The target was a heat shock protein DnaJ domain protein from Pseudobacteroides, possibly a single domain of it: MGNEELNLMLEKLTKLRDQLVKLNEKTGALDRARGMREEILKVGWKGIMEKYHPDVNTQDPAANELFKMYKFVYEDMKKKMMDM

The starting binder was an antibody Fv: VH: EVKLHQSGAELVNPGASVKISCKAPGYFFKGKFIEWVKQRPGHGLEWIGEIFLVSRSINYNEKFKDKATFTADTSSNTAYMQLSSLTSDDSAVYYCAKSNYMYWGQGTTVTVSS VL: DIELTQSPSSMYASLGERVTITCKASQDIGFGLNWFQQKPGKSPKTLIYHLDELQDGVPSRFSGSGSGQDYSLIISSLEFEDMGIYYCLQNLKLPETFGGGTKLELK

Residues are numbered sequentially along each chain, not by an antibody scheme. All structures and binding effects were computed, and none was checked by experiment.

The site was a mostly helical stretch of the target, from Leu41 to Asp55. Heavy Phe33 lay against target Lys46, Met49 and Glu50, and heavy Phe52 extended this aromatic cover to target His53. Heavy Glu35, heavy Glu50 and light Glu96 formed salt bridges with target Lys46, while light Glu53 paired with target Lys42.

The first mutant was light F31Y/L94D/E96G. Phe31 had rested on target Leu41 and Lys42, Leu94 had no stable contact, and Glu96 had paired with target Lys46. Once these mutations were made, the binder was predicted to grip more tightly, and the mutant became the parent sequence. Light Asp94 took over the bridge to target Lys46, light Asn91 added a hydrogen bond to it, and light Tyr31 touched only target Lys42. Heavy Lys32 and Glu35 lost their salt bridges. A better arrangement around target Lys46 may explain the gain, although no mutation was tested alone.

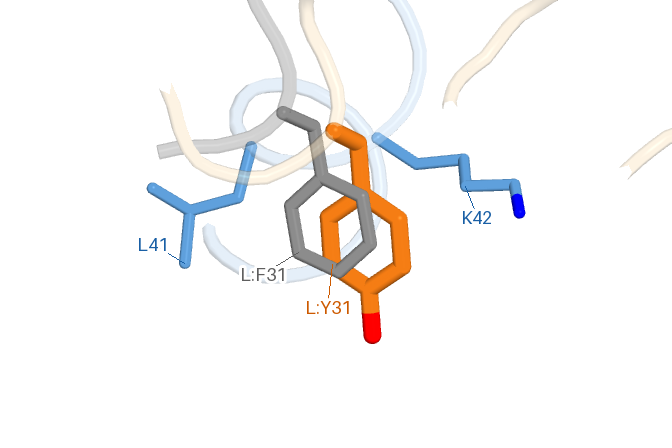
Light F31Y beside target Leu41 and Lys42, with the old side chain gray, the new one orange and target residues blue. Throughout, dashed lines are the polar contacts of just the one model drawn; the text counts only contacts that most of the models share.

Heavy S99K was combined with light Y31A. The serine had grazed target Glu50, and the tyrosine had leaned on target Lys42. Recognition was predicted to deteriorate sharply, and the parent sequence was kept. No reliable binding pose emerged, so lost aromatic packing and crowding by the long lysine remained only possible explanations.

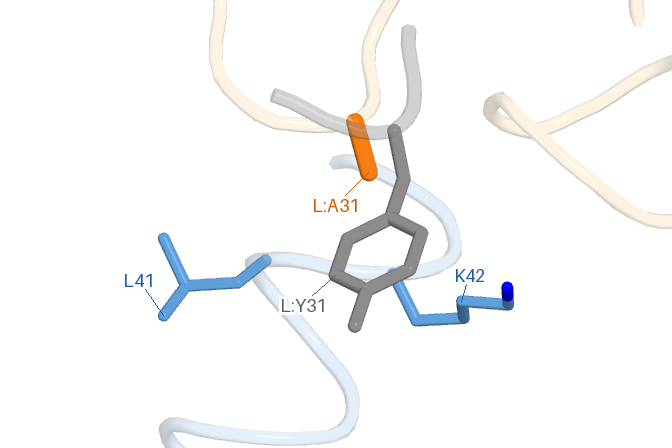
Light Y31A with target Leu41 and Lys42.

Heavy N100Q lengthened a CDR-H3 residue that had no lasting target contact. Introducing it gave essentially no shift in computed binding, and it was not retained. Heavy Gln100 lay against target Lys46 and hydrogen-bonded to the backbone of target Gly47, but light Asn91 lost its bond to that lysine. The gain and loss may have cancelled.

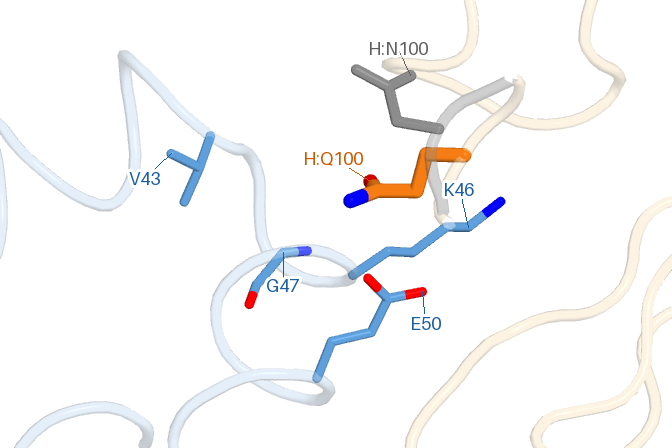
Heavy N100Q among target Val43, Lys46, Gly47 and Glu50.

Heavy S55A removed a hydroxyl from a CDR-H2 residue that had not engaged the target consistently. In silico, it raised affinity, and it joined the parent sequence. Heavy Ala55 settled against target His53, and heavy Ser99 gained a hydrogen bond to target Glu50. A methyl group probably suited the histidine ring better than a hydroxyl, which is costly to remove from water.

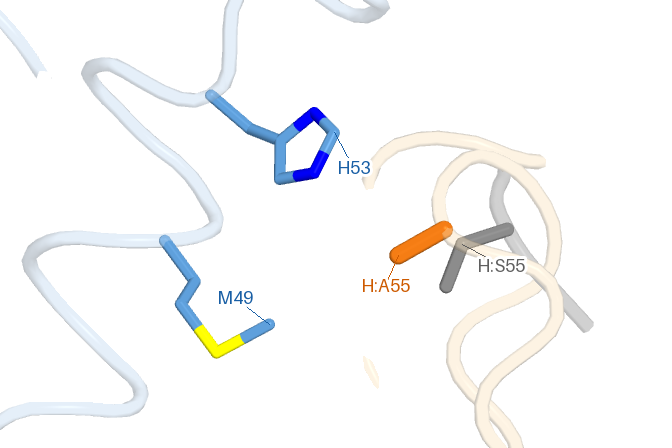
Heavy S55A near target Met49 and His53.

The next mutant paired heavy F33A with light N91Q. The phenylalanine had covered target Lys46, Met49 and Glu50, and the asparagine had hydrogen-bonded to the same lysine. The modelled hold was far looser, and both mutations were discarded. The binder could not be placed with confidence. Removing a central ring plausibly left a gap, though the longer amide may also have contributed.

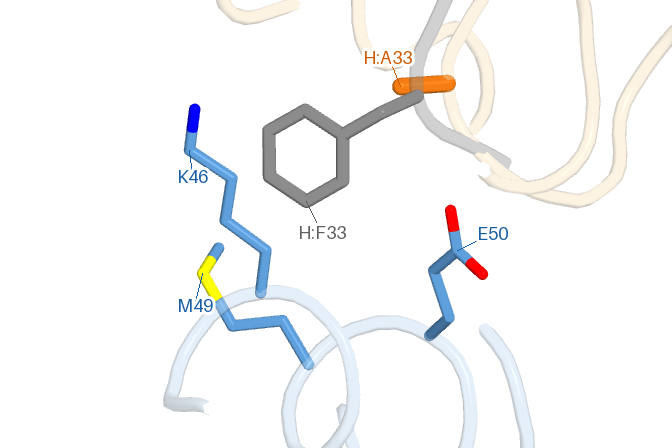
Heavy F33A, laid onto the parent's pose, with target Lys46, Met49 and Glu50.

Heavy F28D replaced a CDR-H1 aromatic residue that made no stable target contact. With this mutation, the binder was expected to grip more tightly than the parent sequence, and it was carried forward. The aspartate also stayed clear of the target, so the contacts did not explain the gain.

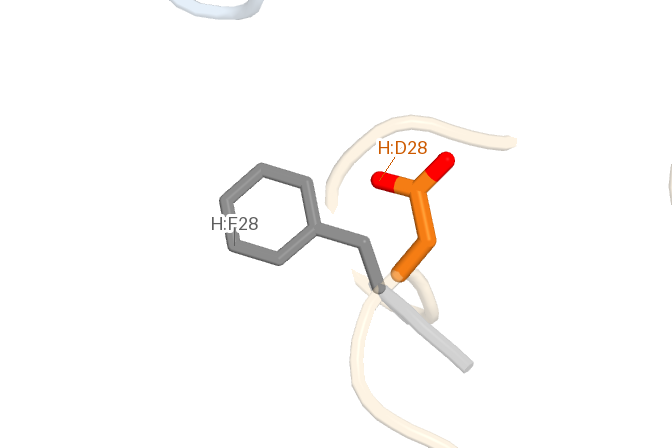
Heavy F28D, with no target residue near enough to be drawn.

Heavy E35Y/F52Y was tested with light H50W. Heavy Glu35 had only brushed target Lys46, heavy Phe52 had covered target Met49, Glu50 and His53, and light His50 had contacted target Lys42 and Val43. Predicted recognition deteriorated greatly, and the parent sequence stood. Heavy Tyr52 hydrogen-bonded to the backbone of target Met49 but packed against that residue alone, and light Trp50 kept only target Val43. Heavy Tyr35 remained marginal, heavy Val54 reached target Val56, and heavy Ala55 left target His53. The larger side chains may together have disrupted more packing than the new contacts repaid.

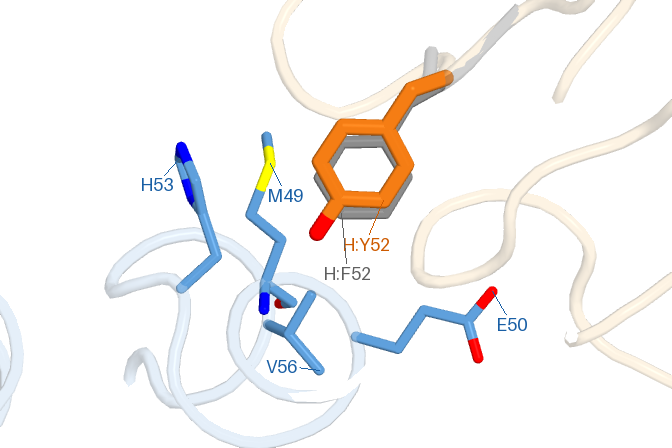
Heavy F52Y with target Met49, Glu50, His53 and Val56.

Heavy G31L/V54N altered a glycine that had skimmed target Glu50 and Val56 and a valine that had rested on target Asp55. The pair produced a large decline in computed binding and was dropped. Heavy Leu31 contacted target Asp55 and Val56, and heavy Asn54 hydrogen-bonded to that aspartate. However, heavy Ala55 lost target His53 and heavy Ser99 lost its bond to target Glu50, suggesting that the new edge contacts had shifted the binder out of a better fit.

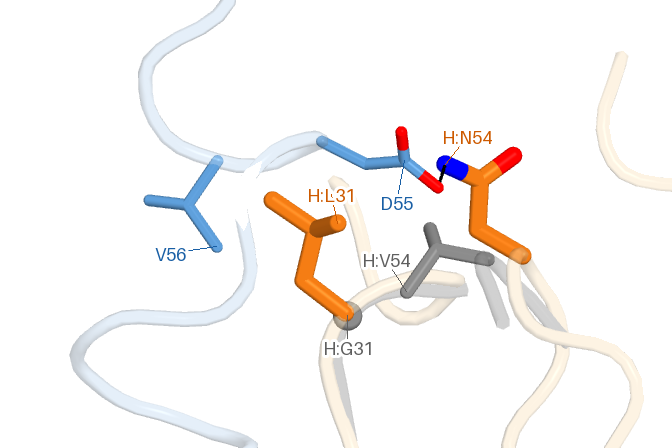
Heavy G31L/V54N beside target Asp55 and Val56.

Heavy G31S placed a small polar side chain on the same glycine, at the fringe of target Glu50 and Val56. In silico, affinity was about the same, and glycine was kept. Heavy Ser31 and Val54 both met target Val56. A small residue seemed to be tolerated here, but the extra contact appeared to add little.

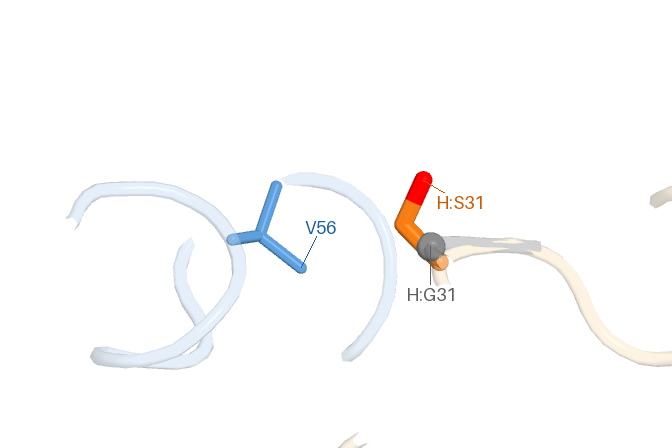
Heavy G31S next to target Val56.

Heavy V54N was then paired with light H50Q. The valine had touched target Asp55, and the histidine target Lys42 and Val43. The predicted hold was much looser, and neither mutation was adopted. Heavy Asn54 had no stable contact, and light Gln50 retained only target Val43. Heavy Arg56 gained a salt bridge to target Asp55, but heavy Ala55 and Ser99 again lost their partners. These losses in both V54N mutants pointed to the asparagine, without isolating it.

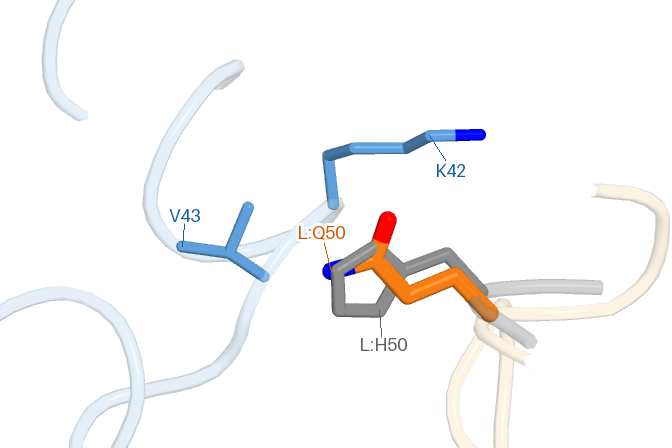
Light H50Q with target Lys42 and Val43.

Heavy F52K/A55I was combined with light E53R. Heavy Phe52 had spanned target Met49, Glu50 and His53, heavy Ala55 had shared that histidine, and light Glu53 had bridged to target Lys42. Recognition was expected to deteriorate severely, and the parent sequence was unchanged. No dependable pose was obtained. Loss of the ring, crowding by isoleucine and repulsion between arginine and target Lys42 were all plausible causes.

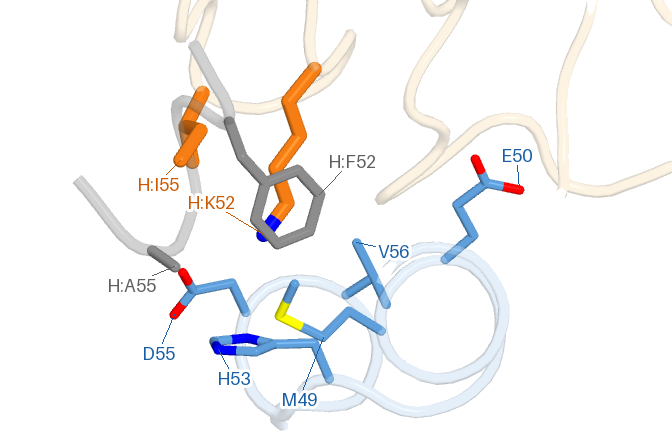
Heavy F52K/A55I with target Met49, Glu50, His53, Asp55 and Val56.

Heavy L53P and light G30Y changed two residues without persistent target contacts. Introducing them improved computed binding, and both entered the parent sequence. Light Tyr30 lay against target Leu41, while heavy Pro53 still made no stable contact. The ring may have buried more hydrophobic surface, and the proline may have stiffened CDR-H2, but their contributions were not separated.

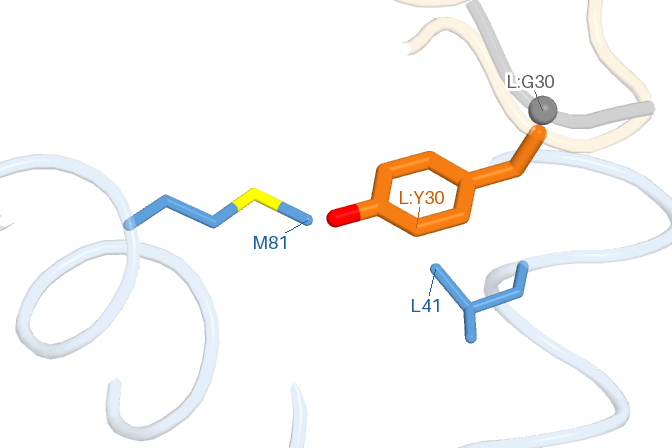
Light G30Y near target Leu41 and Met81.

Heavy G31A/S99D replaced the glycine bordering target Glu50 and Val56 and the serine hydrogen-bonded to that glutamate. In silico, the pair lowered affinity, and it was set aside. Heavy Ala31 touched target Val56, while heavy Asp99 brought a negative charge close to target Glu50. Because serine had been tolerated at heavy position 31, repulsion was the likelier cause.

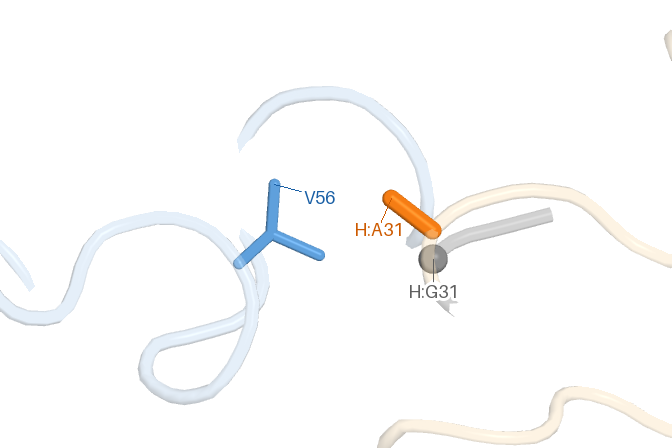
Heavy G31A beside target Val56.

Heavy K32L/F33Y changed a lysine lying against target Glu50 and the phenylalanine over target Lys46, Met49 and Glu50. The modelled hold was far looser, and the parent sequence was retained. Both new residues preserved those contacts, and light Glu53 added packing against target Lys42, so the contacts did not account for the loss. Removing a positive charge near target Glu50 may have contributed.

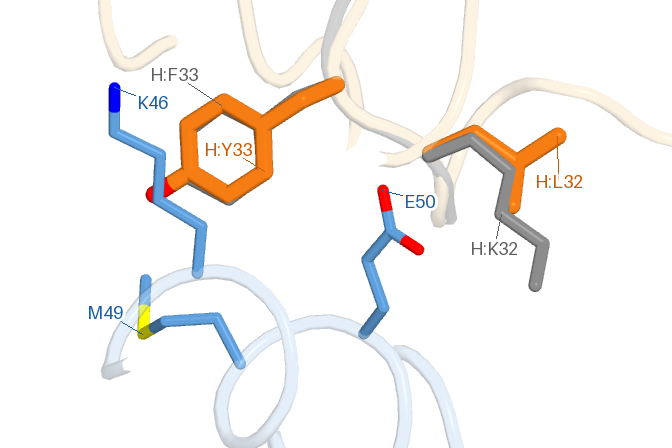
Heavy K32L/F33Y with target Lys46, Met49 and Glu50.

Heavy F33Y/V54L altered the same ring over target Lys46, Met49 and Glu50, together with the valine on target Asp55. Once both were made, the binder was predicted to grip more loosely, and neither was kept. Heavy Tyr33 reproduced the old contacts, and heavy Leu54 reached target Val56 as well as Asp55. The decline in both F33Y mutants suggested a cost for burying the hydroxyl, although that mutation was never tested alone.

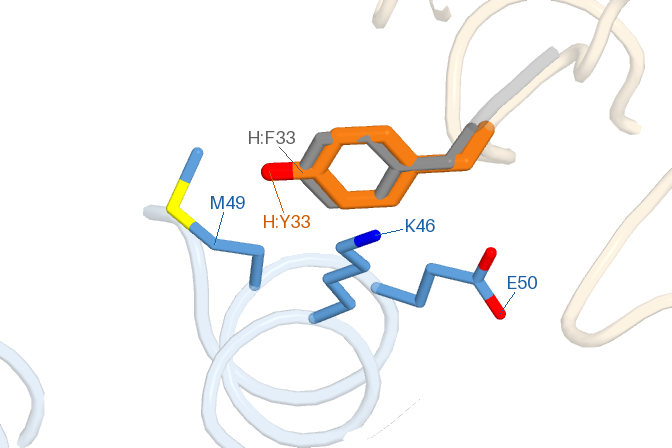
Heavy F33Y against target Lys46, Met49 and Glu50.

The best design carried heavy F28D/L53P/S55A and light G30Y/F31Y/L94D/E96G. Its interface was modelled with confidence, and it was predicted to bind far better than the starting Fv.

Its sequence was: VH: EVKLHQSGAELVNPGASVKISCKAPGYDFKGKFIEWVKQRPGHGLEWIGEIFPVARSINYNEKFKDKATFTADTSSNTAYMQLSSLTSDDSAVYYCAKSNYMYWGQGTTVTVSS VL: DIELTQSPSSMYASLGERVTITCKASQDIYYGLNWFQQKPGKSPKTLIYHLDELQDGVPSRFSGSGSGQDYSLIISSLEFEDMGIYYCLQNLKDPGTFGGGTKLELK

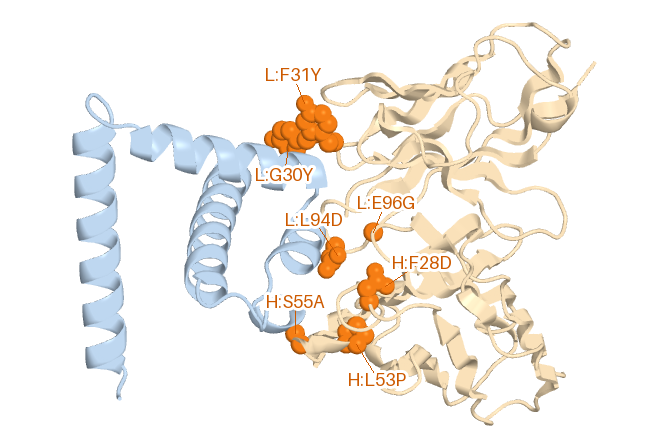
The whole final complex, with the target pale blue, the binder pale orange and side chains that differ from the start as orange spheres.

Overall, the predictions favored an aromatic center flanked by acidic partners for the target's lysines. Phenylalanines at heavy 33 and 52 covered target Lys46, Met49, Glu50 and His53. They were supported by small nonpolar residues, heavy Val54 and Ala55, and by heavy Lys32 and Ser99 beside target Glu50. Target Lys46 was met by heavy Glu50, light Asp94 and light Asn91, and target Lys42 by light Asp52 and Glu53. The rings of light Tyr30, Tyr31 and His50 covered target Leu41 to Val43. Aspartate was also favored at heavy 28, away from the interface.

The predictions disfavored mutants that removed or hydroxylated the central phenylalanines, charged heavy 99, reversed the charge at light 53, or replaced heavy Val54 or light His50, although all of this evidence came from combined mutations. Extra contact with target Val56 brought no predicted benefit, and new polar bonds did not rescue mutants that had lost their packing against target His53.